Engineer: How does a binder grip a surface crowded with carboxylates, which are costly to pull out of water, while reaching the hydrophobic side chains among them? That is the problem our nanobody faces on a DUF7716 domain-containing protein from Pseudomonas.

Target, possibly one domain of the protein: MMKSIAIEKPIVMADLIDSLKSGSGIIDDLCLYTDEEIEIITPETICYLDRYPEIVNDEEVHSDFVNSNELELLYYGQQFKDVLTNVYKQKETANIDVVVQALNYYLDNDDFFDIV

Starting nanobody: QGQLVESGGGLVQPGGSLRLSCADAGSSFSRHDMGWYRQAPGKERELVARISRRSAAKYADFVKGRFTISRDNAKSTLYLQMNSLKPEDTAMYYCAKILYYGPYNEKPYWGQGTRVTVSA

Folding the sequences together gives this model.
Amino acid sequence: MMKSIAIEKPIVMADLIDSLKSGSGIIDDLCLYTDEEIEIITPETICYLDRYPEIVNDEEVHSDFVNSNELELLYYGQQFKDVLTNVYKQKETANIDVVVQALNYYLDNDDFFDIV
Amino acid sequence: QGQLVESGGGLVQPGGSLRLSCADAGSSFSRHDMGWYRQAPGKERELVARISRRSAAKYADFVKGRFTISRDNAKSTLYLQMNSLKPEDTAMYYCAKILYYGPYNEKPYWGQGTRVTVSA
């Protein structure tokens, strides 16, 4: 079953990850945003999905929703998907805490997390 | 408009050091991955180092521990500390802000560049 993920609505990180695990998610065409700059992602983190920015005069121009709500970019969707793909290739049964650990590791290290 | 201005280039002897700076006059410096690229005459522009929004750094293999990329988000400034310089490091060095506009679609926005010449 093909499933669209709602954009411009709040979604809990754990729920987003669960919905993407069940199929080829449509996340790599989108970006993740948060109400404020996030230092550490948790399973409870609230985020919003929206389109990639457009490039206008050599600048990223985010959606009206992102700008009007002063949202902060958390993840480019392609990078988010690549982290999930890498985690589940290592351990198909990885739980939410491991996935979230990998997401934080990638942001902090620009590299994929190795599950021991 | 986000305008990148590099400085710190110059003439230096082999084994010497230089520190390059890149000031971003725009308001979005902290939101972007950044990088240093270089282009020697007749060569393609190549990555030297990149640094993520959260200061995670990666280097081209030829750097071999000689260069250090860093960023100061409070000052909207990117740095490249270059040590143990060699004649083959002679190039125009460019600061880049990485713009993403779709899956696997990224576009570097370049500064004007600063010249580094390493010769006896």

Analyst: All structures and binding outcomes here are computed predictions, not assay measurements. Numbering runs sequentially along each chain, without an antibody scheme. Initially, the binder's CDR2 loop sets Arg54 against target Asp108 and Lys58 against target Asp110, while CDR3 lies across target Tyr52, Ile55 and Tyr76.

Engineer: Would Leu99Met/Gly102Pro, both in CDR3, outcompete the starting design?

Analyst: Yes, it is predicted to, and it becomes the running best. Met99 keeps leucine's contacts with target Ile55, Asp58 and Glu60 and adds Glu59. Pro102 rests against target Asp29 and Tyr52, where glycine only grazes Tyr52. Binder Tyr104 gains hydrogen bonds to target Tyr52 and Gln79, though binder Tyr100 and Pro103 give up contacts. Proline may stiffen the loop usefully, but the changes share the credit.

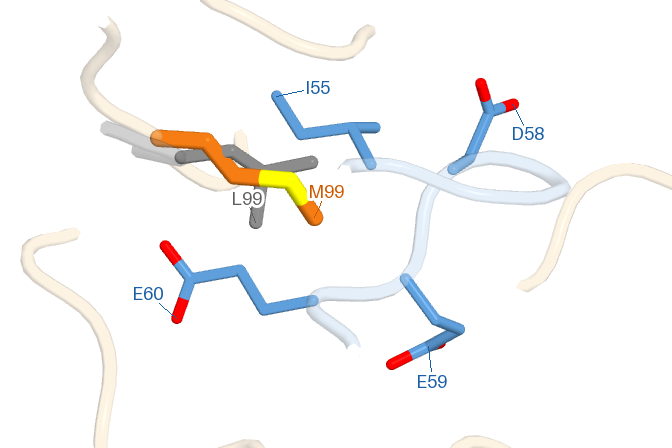
Leu99Met beside target Ile55, Asp58, Glu59 and Glu60, with the old side chain gray, the new one orange and target residues blue. Throughout, dashed lines are the polar contacts of just the one model drawn; only those that persist from model to model count as bonds in the text.

Engineer: Tighter or looser binding after Met99Phe/Pro102Ser?

Analyst: Much looser, in the prediction. Phe99 misses target Glu59, Ser102 only brushes target Tyr52, and binder Tyr104 loses its new hydrogen bonds. The more flexible serine may let the loop relax out of position.

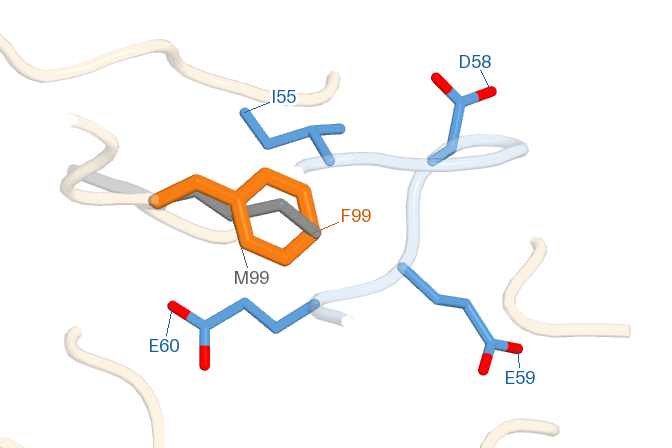
Met99Phe beside target Ile55, Asp58, Glu59 and Glu60.

Engineer: What would you anticipate from Ser52Val/Arg53Phe in CDR2?

Analyst: A steep decline in predicted binding. In the running best, Ser52 grazes target Leu107 and Arg53 hydrogen-bonds to the backbone of target Leu73 and Leu74. Phenylalanine's ring cannot make those bonds, but the variant has no reliable placement, so the cause stays open.

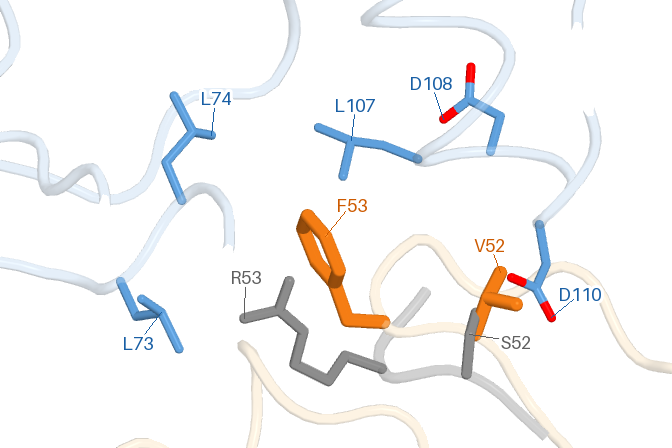
Ser52Val/Arg53Phe near target Leu73, Leu74, Leu107, Asp108 and Asp110.

Engineer: Does Ser28Lys/Arg53Ile improve recognition of the target?

Analyst: No, predicted recognition is about the same, and the running best stays. In CDR1, Ser28 only skims target Glu59, and lysine finds no lasting partner. Ile53 gives up arginine's bonds to the target backbone, which suggests that they are dispensable and that losing them does not alone explain the previous round.

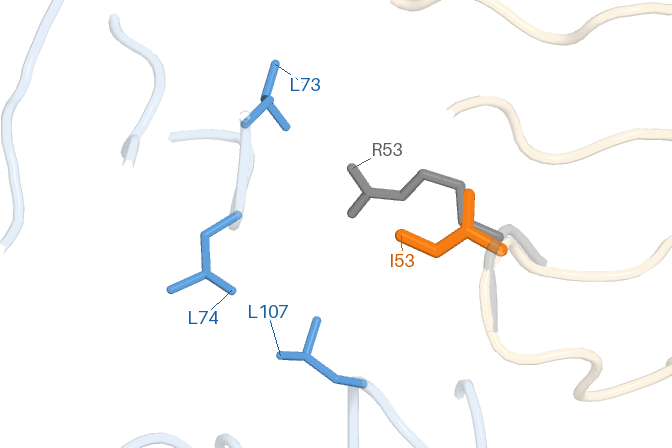
Arg53Ile near target Leu73, Leu74 and Leu107.

Engineer: Would Arg53Lys/Lys107Tyr outcompete the running best?

Analyst: Yes, plausibly, according to the predictions, and both changes carry forward. Lys53 keeps the bond to the backbone of target Leu73. In CDR3, Tyr107 replaces an unengaged lysine, lying against target Ile55 and hydrogen-bonding to target Asp58. A ring tipped with a hydroxyl suits such a mixed patch, though this round does not isolate its contribution.

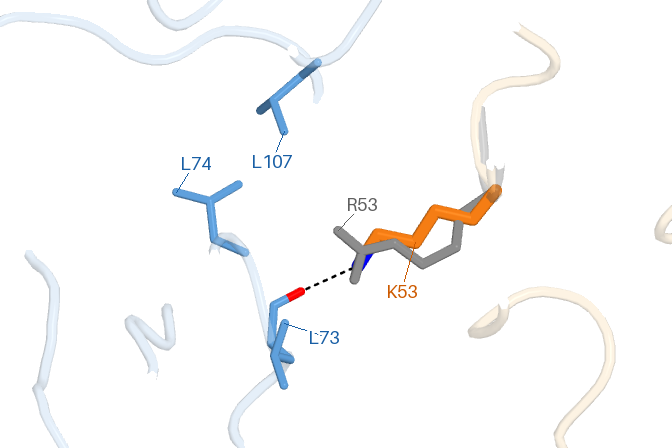
Arg53Lys near target Leu73, Leu74 and Leu107.

Engineer: Is binding tighter or looser with Arg31Met/Pro102Ala?

Analyst: Far looser, as modelled. In CDR1, Met31 trades a salt bridge with target Glu72 for contact with target Leu73. Ala102 loses proline's seat on target Asp29 and hardly reaches target Tyr52. Either the missing charge or the missing ring could be responsible.

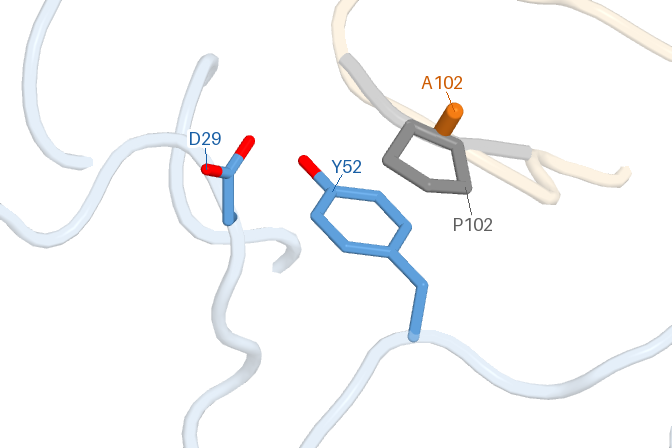
Pro102Ala beside target Asp29 and Tyr52.

Engineer: What should I expect from Arg54Asp/Tyr107Met?

Analyst: A large drop in computed binding, with no dependable bound structure. Arg54 normally bonds to the backbone of target Ile38 and Glu39, leans on target Leu107 and pairs with target Asp108. Aspartate would probably be repelled there, and Met107 lacks the hydroxyl that reaches target Asp58.

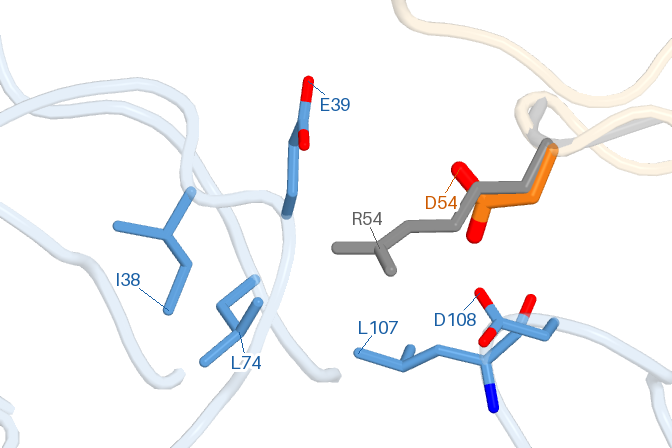
Arg54Asp, laid onto the earlier design's pose, near target Ile38, Glu39, Leu107 and Asp108.

Engineer: Does Arg31Tyr/Tyr107Trp confer better recognition?

Analyst: No, predicted recognition worsens sharply. Tyr31 cannot form the salt bridge to target Glu72, and tryptophan may be too bulky for tyrosine's place by target Ile55 and Asp58. That is inference, since the variant's position on the target is uncertain.

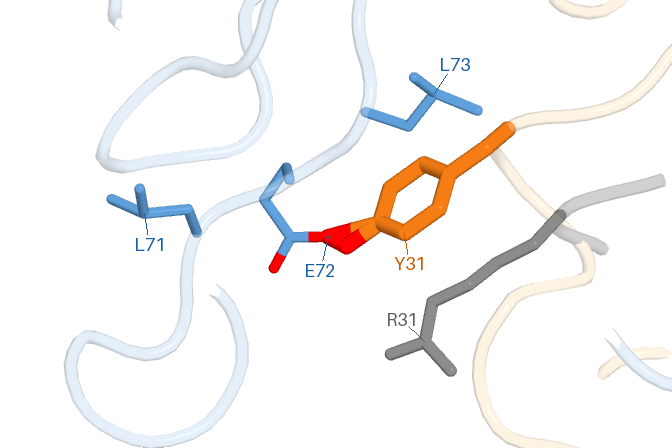
Arg31Tyr near target Leu71, Glu72 and Leu73.

Engineer: Would Arg54Tyr/Met99Phe beat the running best to the target?

Analyst: No, it is expected to lose by a wide margin. Tyr54 still touches target Leu107 but forfeits arginine's salt bridge and backbone bonds. Phe99 keeps all of methionine's partners this time, which points toward position 54, although binder Tyr104 also loses hold of target Tyr52 and Tyr76.

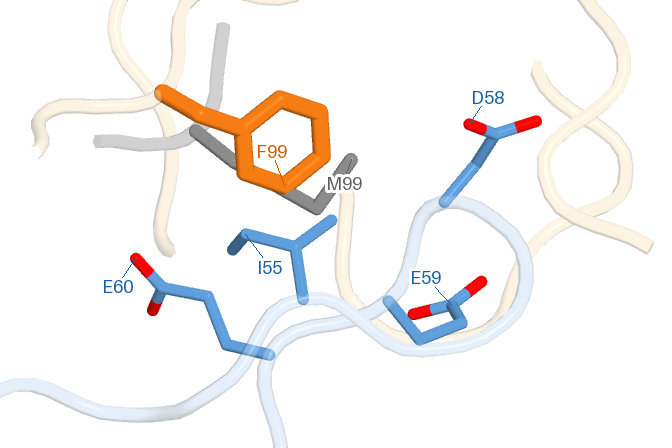
Met99Phe among target Ile55, Asp58, Glu59 and Glu60.

Engineer: Tighter or looser after Arg31Lys/Tyr109Ile?

Analyst: Tighter, by prediction, making this the running best. Lys31 preserves the salt bridge with target Glu72, and Ile109 in CDR3 sits against target Asp58 as tyrosine does. Binder His32 gains contact with target Glu60, while binder Tyr107 loses its hydrogen bond to target Asp58. These small exchanges do not clearly explain the gain.

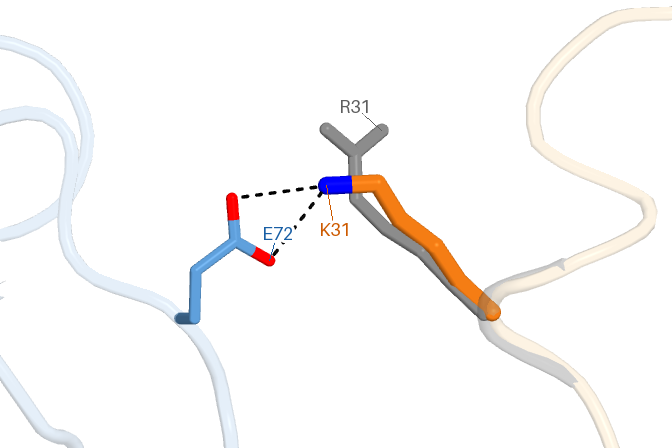
Arg31Lys beside target Glu72.

Engineer: What outcome would you anticipate for His32Gln/Pro103Ala?

Analyst: A decline in predicted binding. Gln32 scarcely meets target Glu60, and Ala103 loses proline's contact with target Asp28. Both rings may help seat their loops. Binder Lys97 gains a salt bridge to target Glu59, apparently too little compensation.

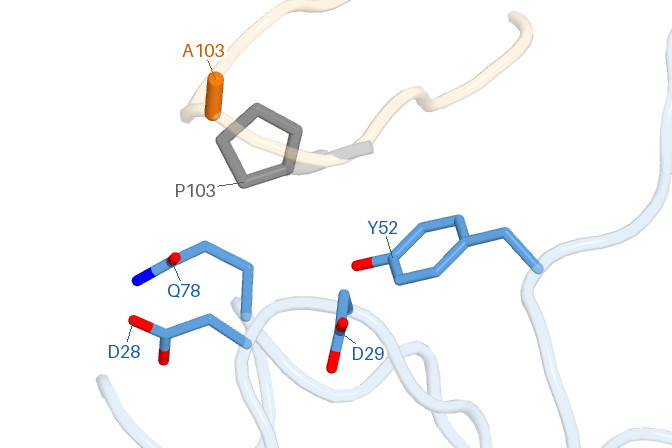
Pro103Ala near target Asp28, Asp29, Tyr52 and Gln78.

Engineer: Is the target better recognized with Met99Asn/Tyr104Leu?

Analyst: No, modelled recognition is far worse, and the binder shifts position. The shorter Asn99 retains target Ile55 and Glu60 but loses Asp58 and Glu59. Leu104 finds no stable contact, whereas tyrosine spreads over target Tyr76, Gln78 and Gln79. Leucine has neither the flat ring nor the hydroxyl that seem to suit that patch.

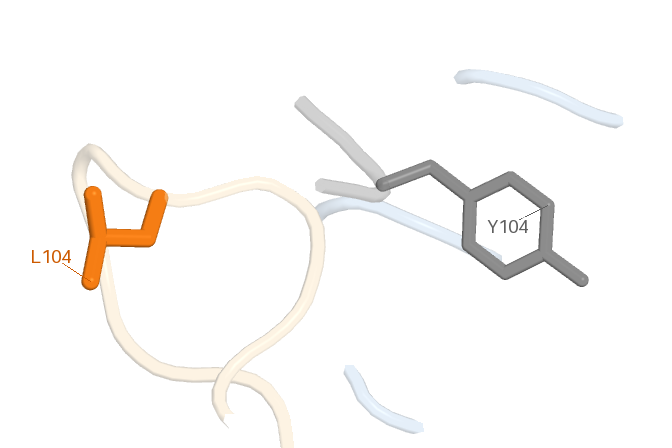
Tyr104Leu, with the old binder laid onto the new pose and no target residue close enough to draw.

Engineer: Would His32Asp/Arg54Lys outcompete the running best?

Analyst: No, it is predicted to lose. Asp32 leaves target Glu60, perhaps through charge repulsion. Lys54 still pairs with target Asp108 but misses target Leu107 and the backbone of Ile38 and Glu39. Charge alone may not replace arginine's broad, hydrogen-bonding guanidinium group.

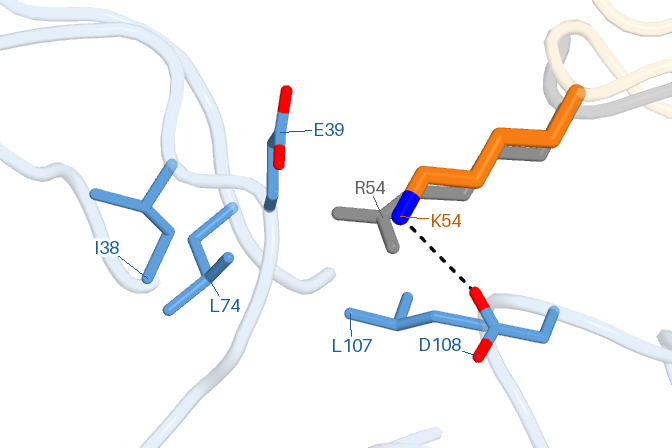
Arg54Lys near target Ile38, Glu39, Leu107 and Asp108.

Engineer: Does Ala56Tyr/Pro102Asn tighten or loosen binding?

Analyst: It loosens predicted binding greatly. In CDR2, Tyr56 touches target Asp108 and Asn109, where alanine touches Asn109 and Asp110. Asn102 only skims target Tyr52, and binder Tyr104 loses its hydrogen bonds. That echoes the Ser102 variant and suggests a disturbed CDR3, though bulk at 56 may also cost something.

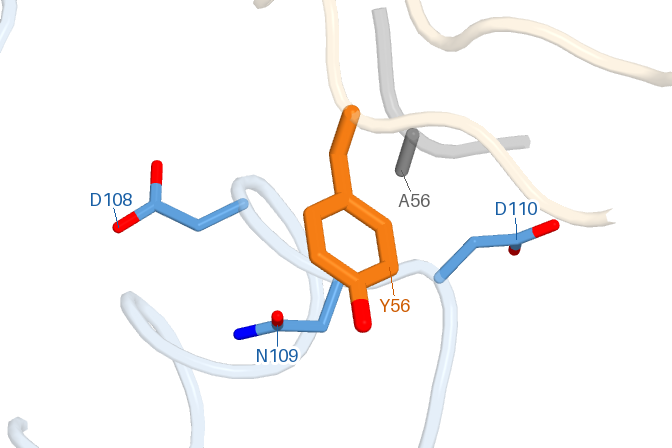
Ala56Tyr beside target Asp108, Asn109 and Asp110.

Engineer: What would you expect of Ser27Tyr/Lys53Val?

Analyst: Essentially no change in predicted binding, so neither is kept. Tyr27 in CDR1 reaches target Glu59, where serine has no steady partner, and Val53 drops the bond to target Leu73. The effects may be small or may cancel.

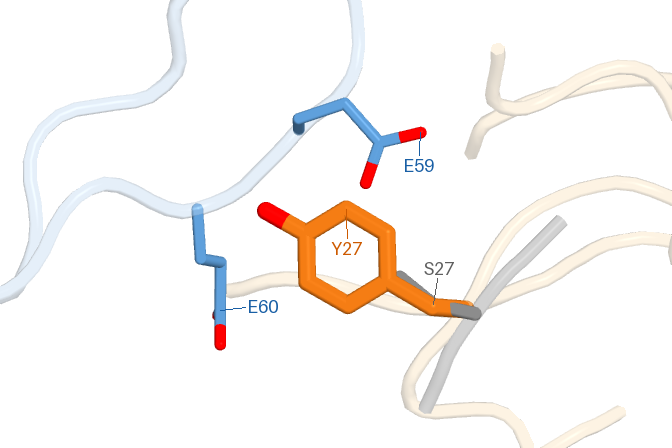
Ser27Tyr near target Glu59 and Glu60.

Engineer: Does Arg54Lys/Pro102Leu improve recognition?

Analyst: No, computed recognition worsens. Lys54 holds target Leu107 and Asp108 but again lacks the backbone bonds. Leu102 keeps proline's contacts with target Asp29 and Tyr52, yet the backbone of binder Tyr104 loses its bond to target Tyr52. Retained packing might explain why this variant suffers less than those with serine, alanine or asparagine at 102, but their accompanying changes differ.

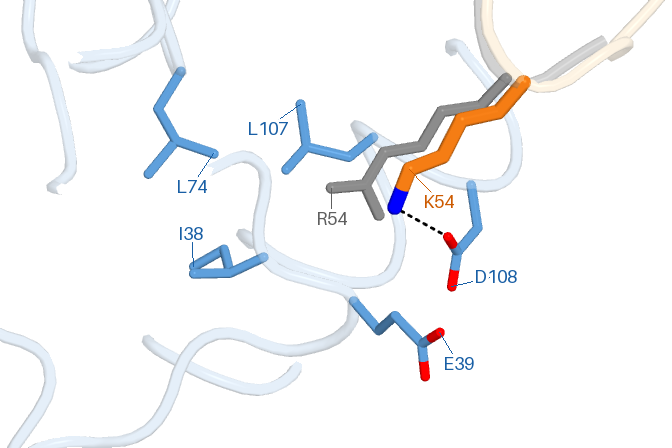
Arg54Lys beside target Ile38, Glu39, Leu74, Leu107 and Asp108.

Engineer: Which design is best overall?

Analyst: The one carrying Arg31Lys/Arg53Lys/Leu99Met/Gly102Pro/Lys107Tyr/Tyr109Ile. It is predicted to bind far better than the start, with a confidently modelled interface.

Its sequence: QGQLVESGGGLVQPGGSLRLSCADAGSSFSKHDMGWYRQAPGKERELVARISKRSAAKYADFVKGRFTISRDNAKSTLYLQMNSLKPEDTAMYYCAKIMYYPPYNEYPIWGQGTRVTVSA

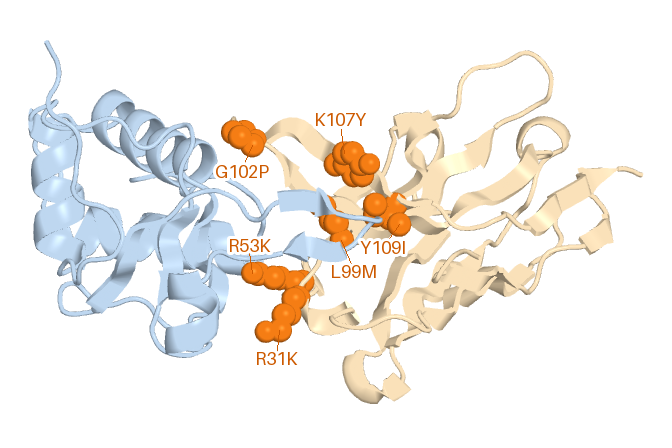
The final complex, with the target pale blue, the binder pale orange and side chains that differ from the start as orange spheres.

Engineer: So what does this target want from a binder?

Analyst: Because the changes come in pairs, each preference is an inference. The predictions favor positive charges with specific partners: lysine at binder 31 for target Glu72, and arginine at 54, which reaches both target Asp108 and nearby backbone.

In CDR3 they favor flexible methionine at 99 along target Ile55 and its acidic neighbors, and rigid prolines at 102 and 103 by target Asp28, Asp29 and Tyr52. Tyrosine suits binder 104, against target Tyr76 and Gln79, and binder 107, against target Ile55. The binder's His32, small Ala56 and Ile109 complete the favored surface, while its position 53 appears more tolerant.

The predictions argue against acidic residues at binder 32 or 54, removing the charge at 31 or 54, replacing either proline, and giving up the tyrosine at 104 or 107. Extra bulk is no shortcut either: variants with a new aromatic ring at binder 31, 53, 54, 56 or 99 all have much weaker predicted binding.